The binder covers a patch of loops, strand edges and helix flanks on a MobA-like NTP transferase domain-containing protein from Blastopirellula. The binder is an 82-residue miniprotein, and the target sequence may be one domain of a longer chain. All structures and binding effects described here are computed, and none has been measured.

Target: MLKNLAILQIDTVDCEGASVGGRSRIVPARLAQRSIAGKPLIEWLIRRIGEAHVDGVMAVLADDDDAKSLLPLIPSDTPVHISHKHDSLGRFADAVREYQPQGVVRIPIDTPFVDPALIDRLLTAAAANEKCDYVGFRHQNGCAAVASPLGLFAEWYRAKAIFKADEIVTAADERNDLSRAISTRPDWFAPQFLSVPGELEGADVRLSVCDEEDWEHSLTIVDAMRSHDLDWQDLVRFIRETPHLRQRMETMNQVG

Starting binder: SRYIEVRRDDDDDDDDDRRVYLSIRILSLVVEDGVRYATFKVTDAFKDPDGVPKLKSMYTETAEVESDDDDAILQLILRLVE

A model of the two together, with the target as the first chain:
Amino acid sequence: MLKNLAILQIDTVDCEGASVGGRSRIVPARLAQRSIAGKPLIEWLIRRIGEAHVDGVMAVLADDDDAKSLLPLIPSDTPVHISHKHDSLGRFADAVREYQPQGVVRIPIDTPFVDPALIDRLLTAAAANEKCDYVGFRHQNGCAAVASPLGLFAEWYRAKAIFKADEIVTAADERNDLSRAISTRPDWFAPQFLSVPGELEGADVRLSVCDEEDWEHSLTIVDAMRSHDLDWQDLVRFIRETPHLRQRMETMNQVG
Amino acid sequence: SRYIEVRRDDDDDDDDDRRVYLSIRILSLVVEDGVRYATFKVTDAFKDPDGVPKLKSMYTETAEVESDDDDAILQLILRLVE
Repeated sequence: MLKNLAILQIDTVDCEGASVGGRSRIVPARLAQRSIAGKPLIEWLIRRIGEAHVDGVMAVLADDDDAKSLLPLIPSDTPVHISHKHDSLGRFADAVREYQPQGVVRIPIDTPFVDPALIDRLLTAAAANEKCDYVGFRHQNGCAAVASPLGLFAEWYRAKAIFKADEIVTAADERNDLSRAISTRPDWFAPQFLSVPGELEGADVRLSVCDEEDWEHSLTIVDAMRSHDLDWQDLVRFIRETPHLRQRMETMNQVG
Repeated sequence: SRYIEVRRDDDDDDDDDRRVYLSIRILSLVVEDGVRYATFKVTDAFKDPDGVPKLKSMYTETAEVESDDDDAILQLILRLVE
């Protein structure tokens, strides 16, 4: 019996929302195939997620040519679900139905530096509260960490909450935003929020990948930190000790 | 690295080989009361006829180990699951 399954979700461009403020957003399936540290990003990220104390890692893909072209890049030990559904929630729910875990961790492809220790904190909180349906990190101002550009966080969901949300959530924008679909409906779901670490409340860290400049920052960081484990504390220290990178990330966060 | 992947072919005639993939990952190494324990994840996967990876079985287990060398531990665990 699977207690917790980590699911890497490769969404479509339409499900990630439109670019605002003139940024050119990288298509998720095209991002997934890019090279980082000598490996496709999808492989790199699967292996990074696997460092967390989940029972396994799998991927869910949309049923389109770009997403299916990723199949040769996915490690052979990583299950894949290809879903015909039209939104993120429907596709994610299909993956959860296939393997029937008790709980799931969702990771999007645009979060290459998702932190396995922060995933473990989600798992610990979920295990301590059998009644919660969702665990996520939240900033002091109340905003969900996954909605900010920090790019270090995932979210935990009880599998039954995913199935219920798939049943009752009808608005398209909410069906493409699982965090909002579940965490903002206290009449249906019991959310639990963890505080974002205080060191991350500044606006000077940007590790999510939206556009080409974000991707170049990721490559620069991985190349410079080749001998490091890339935990979030080392990443933050590196950024803060690299003034031109820190300043650029801060400026990009102000626009977005 | 704390993992190993082993590819196994089914024992079929030469007409149609179905590939099976065994993966072992060490999750933790702890010492309690002088005894060393490894907690590890075993994944047994295969590809369906369309080449899509699917899960056959997956489990986590803890075993007493005599070494703190990852390669030696992985080889011990591989023998245990075979």

On the target, the patch includes the loop residues H53 to D55 and S76 to P79, V80 on a strand, and R47, E98 and Y99 on helices. The binder meets it with four strands. Each mutant is made from, and compared with, the best design so far, called the incumbent.

## Mutant 1: position 5

What does E5→V do on the binder's first strand? The mutant is expected to be a stronger binder and becomes the incumbent. The glutamate sits close to the target's D77, bringing two negative charges together. Valine only grazes target D77 and R47, so the gain probably comes in part from removing that repulsion.

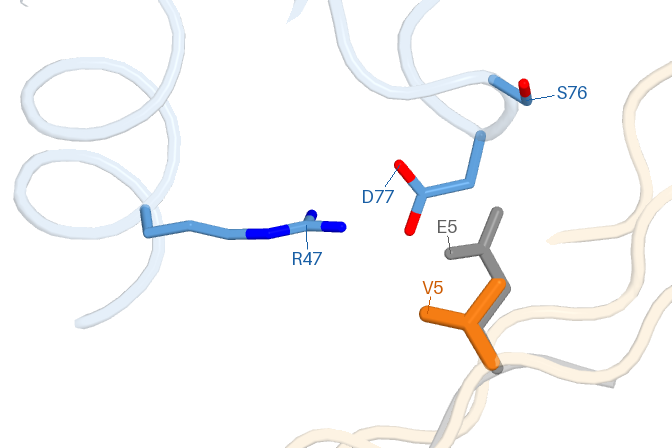
E5→V is shown with target R47, S76 and D77, with the old side chain gray, the new one orange and target residues blue. These views use one predicted model apiece and draw its polar contacts as dashes; the text counts only contacts that most of the models share.

## Mutant 2: position 21

How does Y21→L fare on the second strand? The calculation disfavors it. Tyrosine and leucine both rest against the target's S76, so the contacts alone do not explain the loss. A broad aromatic ring may cover this loop better.

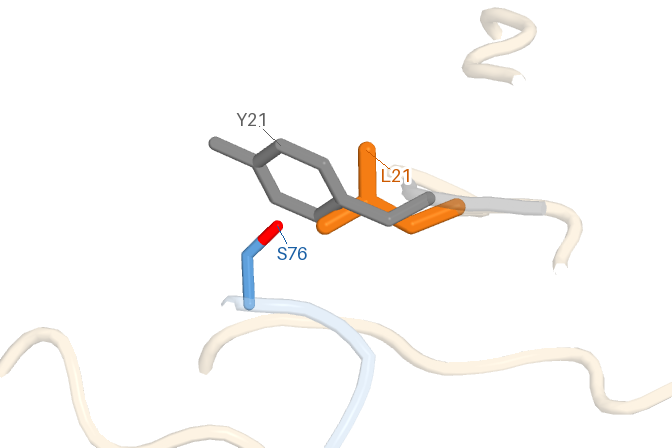
Y21→L is shown beside target S76.

## Mutant 3: position 52

What follows from V52→E on the fourth strand? A much weaker binder is expected, with no reliable bound arrangement. The valine lies against the target's V80, a match of two nonpolar side chains. Pressing a carboxylate there would probably strip it of water without supplying a partner.

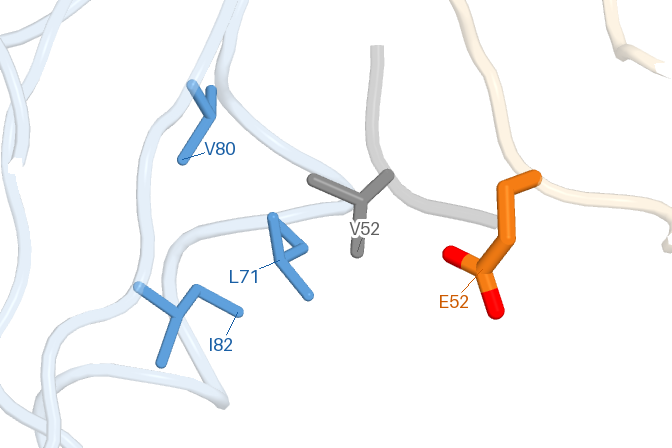
V52→E is overlaid on the earlier design's pose, with target L71, V80 and I82.

## Mutant 4: position 54

What is the effect of K54→W, further along that strand? It is strongly disfavored by the calculation, which cannot place the mutant with confidence. The lysine forms a salt bridge with target E98 and a hydrogen bond to the backbone of target V80. Tryptophan has no charge to offer E98, and its rigid ring may fit poorly.

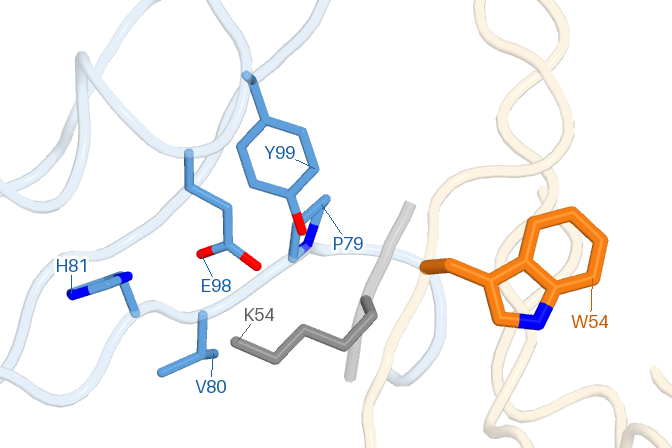
K54→W is overlaid on the earlier design's pose, with target P79, V80, H81, E98 and Y99.

## Mutant 5: position 45

How does A45→V compare, on the third strand? The calculation favors it, and it is carried forward. Alanine touches the target's D77, while valine also reaches the nonpolar ring of target P79, plausibly filling spare room. Elsewhere, the binder's K54 now lies against target E98.

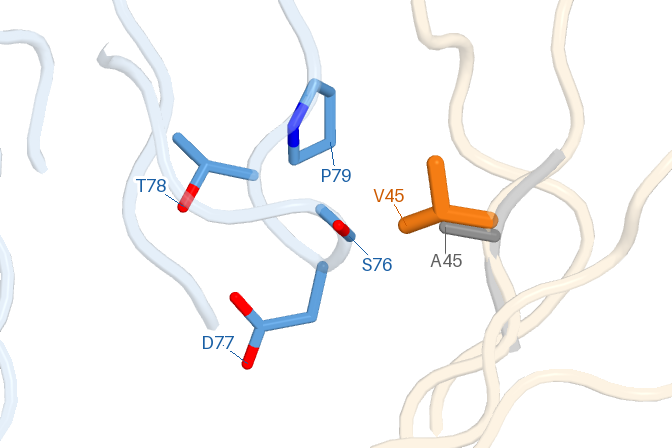
A45→V is shown with target S76, D77, T78 and P79.

## Mutant 6: position 45

What about V45→I at the same site? This mutant is expected to be a weaker binder, so valine stays. Isoleucine meets the same target residues, D77 and P79, and finds no new partner. Taken with the alanine result, this suggests a space that suits valine's size.

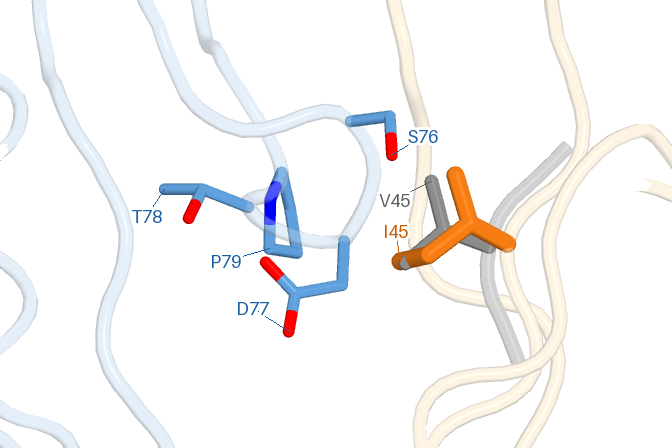
V45→I is shown with target S76, D77, T78 and P79.

## Mutant 7: positions 41 and 53

What do K41→R and P53→R do together? The pair is favored by the calculation and gives the new incumbent. On the third strand, the binder's K41 hydrogen-bonds to the backbone of target V54 and D55, whereas R41 bonds to that of target G50, A52 and V54. On the fourth, the binder's R53 keeps the proline's backbone pairing with target V80, adds bonds to the backbone of target L71, I74 and P75, and rests on target S76.

Arginine carries several hydrogen-bond donors, which suits exposed backbone carbonyls. Nearby, binder L27, M58 and T60 pick up contacts with target H53, P79 and D55, respectively. Neither replacement is tested alone, so the credit cannot be divided.

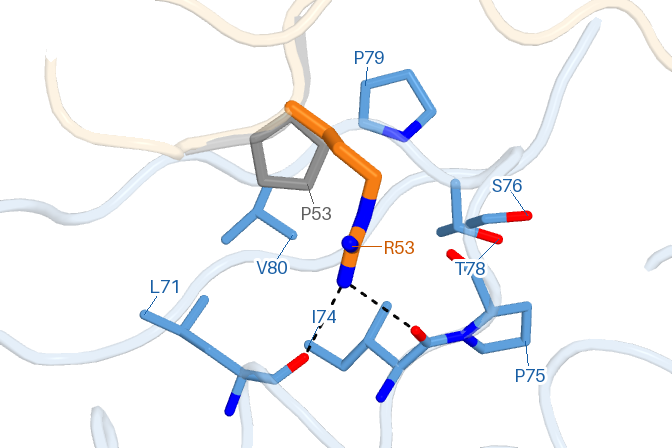
P53→R is shown with target L71, I74, P75, S76, T78, P79 and V80.

## Mutant 8: position 54

Where does K54→R leave the design? It is expected to be a weaker binder than the incumbent. Arginine preserves the salt bridge with target E98 but loses lysine's hydrogen bond to the backbone of target V80. Positive charge seems to be only part of the requirement, since lysine serves both partners at once.

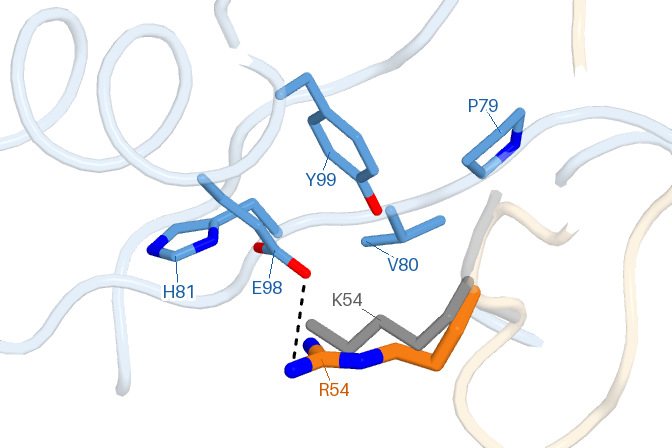
K54→R is shown with target P79, V80, H81, E98 and Y99.

## Mutant 9: position 23

What comes of S23→G on the second strand? The calculation disfavors it heavily. Serine sits against the target's D77 and hydrogen-bonds to it, while glycine scarcely makes contact. Binder L27, R41 and T60 also lose interactions with target H53, G50 and D55, respectively. The missing hydroxyl and a more flexible strand may both contribute.

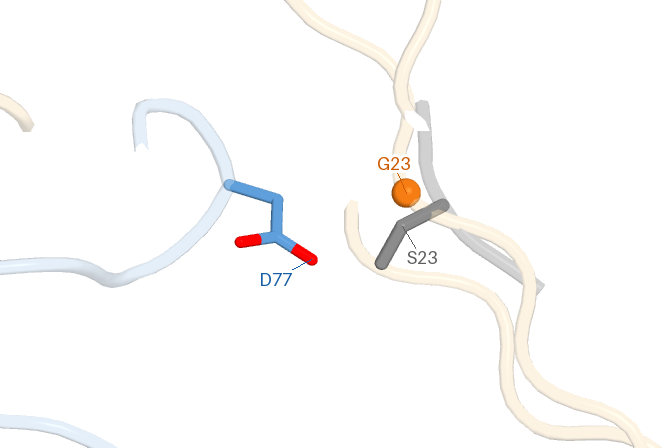
S23→G is shown beside target D77.

## Mutant 10: position 7

How does the design respond to R7→L on the first strand? The mutant is expected to be a much weaker binder. Neither side chain touches the target consistently, so direct contacts do not explain this. Binder V5, R41 and T60 lose their packing against target D77, V54 and D55, respectively, which hints at an indirect effect on the binder's shape or placement.

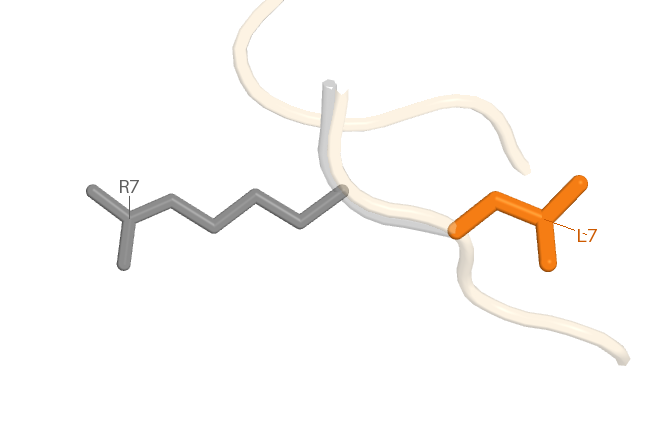
R7→L is shown with no target residue near enough to be drawn.

## Mutant 11: positions 54 and 55

What happens when K54→N is combined with L55→K? The calculation strongly disfavors the pair and finds no dependable pose. Asparagine is too short and lacks the charge to reproduce lysine's links to target V80 and E98. The binder's L55 lies against target P79 and Y99, a largely nonpolar spot that may resist a charge. Either replacement, or both, could be responsible.

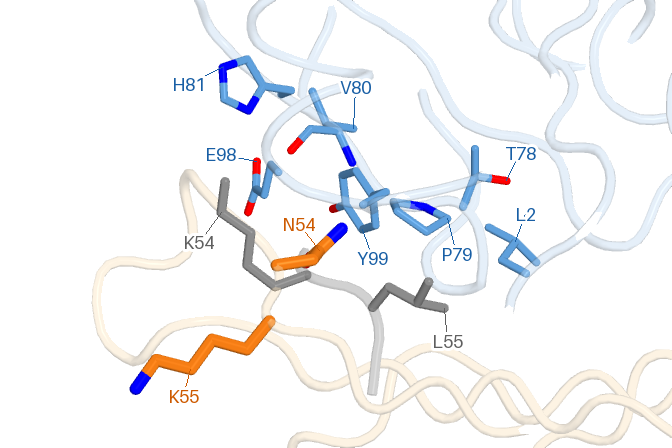
K54→N and L55→K are shown with target L2, T78, P79, V80, H81, E98 and Y99.

## Mutant 12: position 43

What does T43→N bring to the third strand? A far weaker binder is expected. Threonine only brushes the target's D77, while asparagine makes a hydrogen bond to the backbone of target D55. However, binder R41 loses its packing on target V54, and binder M58 its packing on target P79. The new bond may come at the expense of its neighbors, and asparagine generally suits a strand less well than threonine.

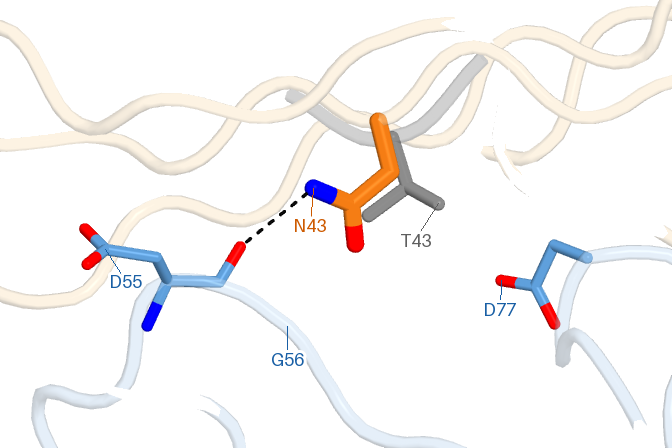
T43→N is shown with target D55, G56 and D77.

## Mutant 13: position 5

How does V5→A turn out? It is sharply disfavored by the calculation, and its placement on the target is uncertain. In the incumbent, valine sits against target D77. Alanine is equally uncharged, so avoiding repulsion appears insufficient. Valine's bulk or its preference for strands probably matters too.

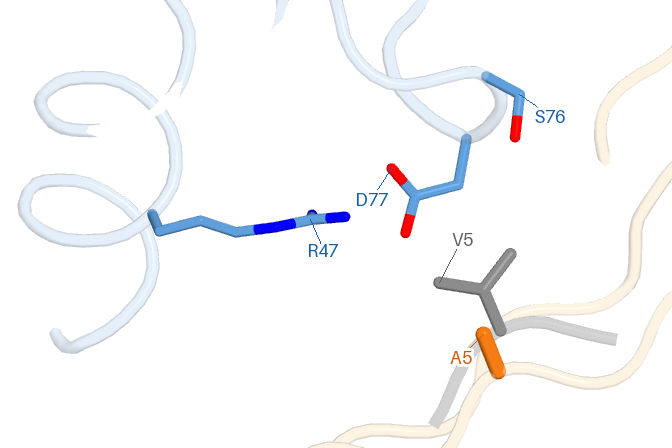
V5→A is shown with target R47, S76 and D77.

## Mutant 14: position 5

And what of V5→K? The mutant is expected to be a weaker binder. Lysine keeps contact with target D77 and adds a hydrogen bond to target S76, while binder Y3 and R53 gain contacts with target D77 and I74, respectively. But it also brings a positive charge near target R47. With opposite target charges on either side, this position seems to penalize both glutamate and lysine.

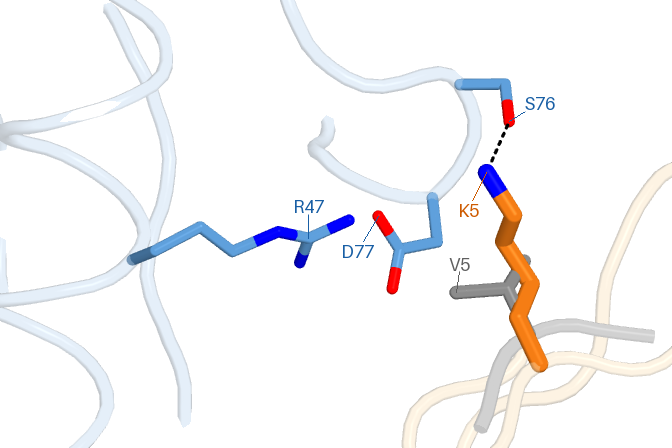
V5→K is shown with target R47, S76 and D77.

## Mutant 15: position 3

What is the result of Y3→E on the first strand? The calculation disfavors it. Tyrosine lies against the target's R47 and hydrogen-bonds to it. Glutamate forms a salt bridge with R47 instead, but comes close to the negative target D77, and binder R41 loses its packing on target V54. The repulsion and the loss of the ring probably outweigh the new charge pair.

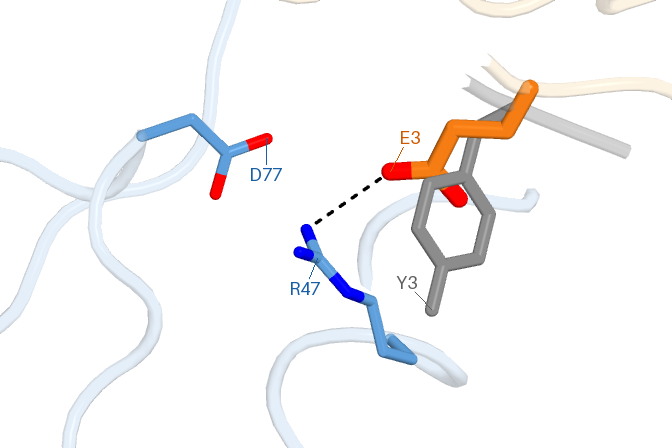
Y3→E is shown with target R47 and D77.

## Mutant 16: position 55

How does L55→A fare on the fourth strand? The mutant is expected to be a much stronger binder and takes over as the incumbent. Like leucine, alanine touches target P79 and Y99 and hydrogen-bonds to Y99 through its backbone.

The differences lie around it. Binder M58 leaves target D55 and P79 for target Y99, binder Y59 pairs backbone to backbone with target D55, and binder S28 hydrogen-bonds to target H53, although binder R41 stops packing on target V54. The smaller side chain may let the strand settle more snugly.

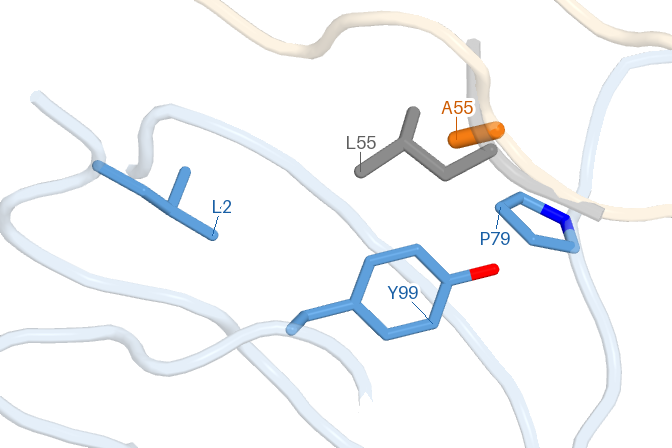
L55→A is shown with target L2, P79 and Y99.

## Mutant 17: positions 17 and 47

What do D17→A, in a binder loop, and K47→M, on the third strand, do together? The calculation rates the mutant about level with the incumbent, and the pair is not carried forward. Neither position has a lasting contact with the target before or after, which is consistent with so little change.

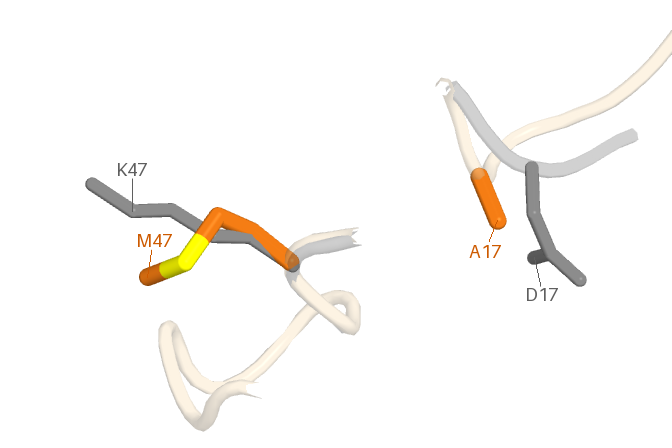
D17→A and K47→M are shown with no target residue near enough to be drawn.

## The resulting design

The best design is mutant 16, which carries E5→V, K41→R, A45→V, P53→R and L55→A. It is expected to be a much stronger binder than the starting design, and its interface is predicted with confidence.

Final binder: SRYIVVRRDDDDDDDDDRRVYLSIRILSLVVEDGVRYATFRVTDVFKDPDGVRKAKSMYTETAEVESDDDDAILQLILRLVE

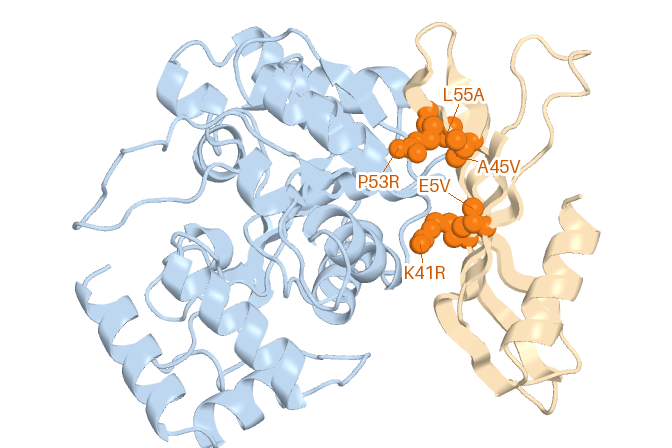
The whole final complex is shown with the target pale blue, the binder pale orange and the side chains that differ from the start as orange spheres.

## What the target wants

Around target R47, S76 and D77, the predictions favor uncharged binder side chains: tyrosine at 3 and 21, serine at 23 to bond with D77, and valine at 5 and 45. They disfavor glutamate at 3, either charge at 5, alanine at 5 or 45, isoleucine at 45, leucine at 21 and glycine at 23.

The binder's fourth strand carries much of the remaining interface, with backbone pairing from position 53 to target V80 and from position 59 to target D55. Here the predictions favor nonpolar valine at 52 against target V80, lysine at 54 to reach both target E98 and the V80 backbone, and a small alanine at 55 against target P79 and Y99. Glutamate at 52 and tryptophan or arginine at 54 are disfavored.

Arginines at binder positions 41 and 53 are favored as a pair, both bonding to the target's backbone. Finally, the predictions favor keeping the binder's R7 and T43, whose tested replacements are costly even though these residues have little or no contact with the target.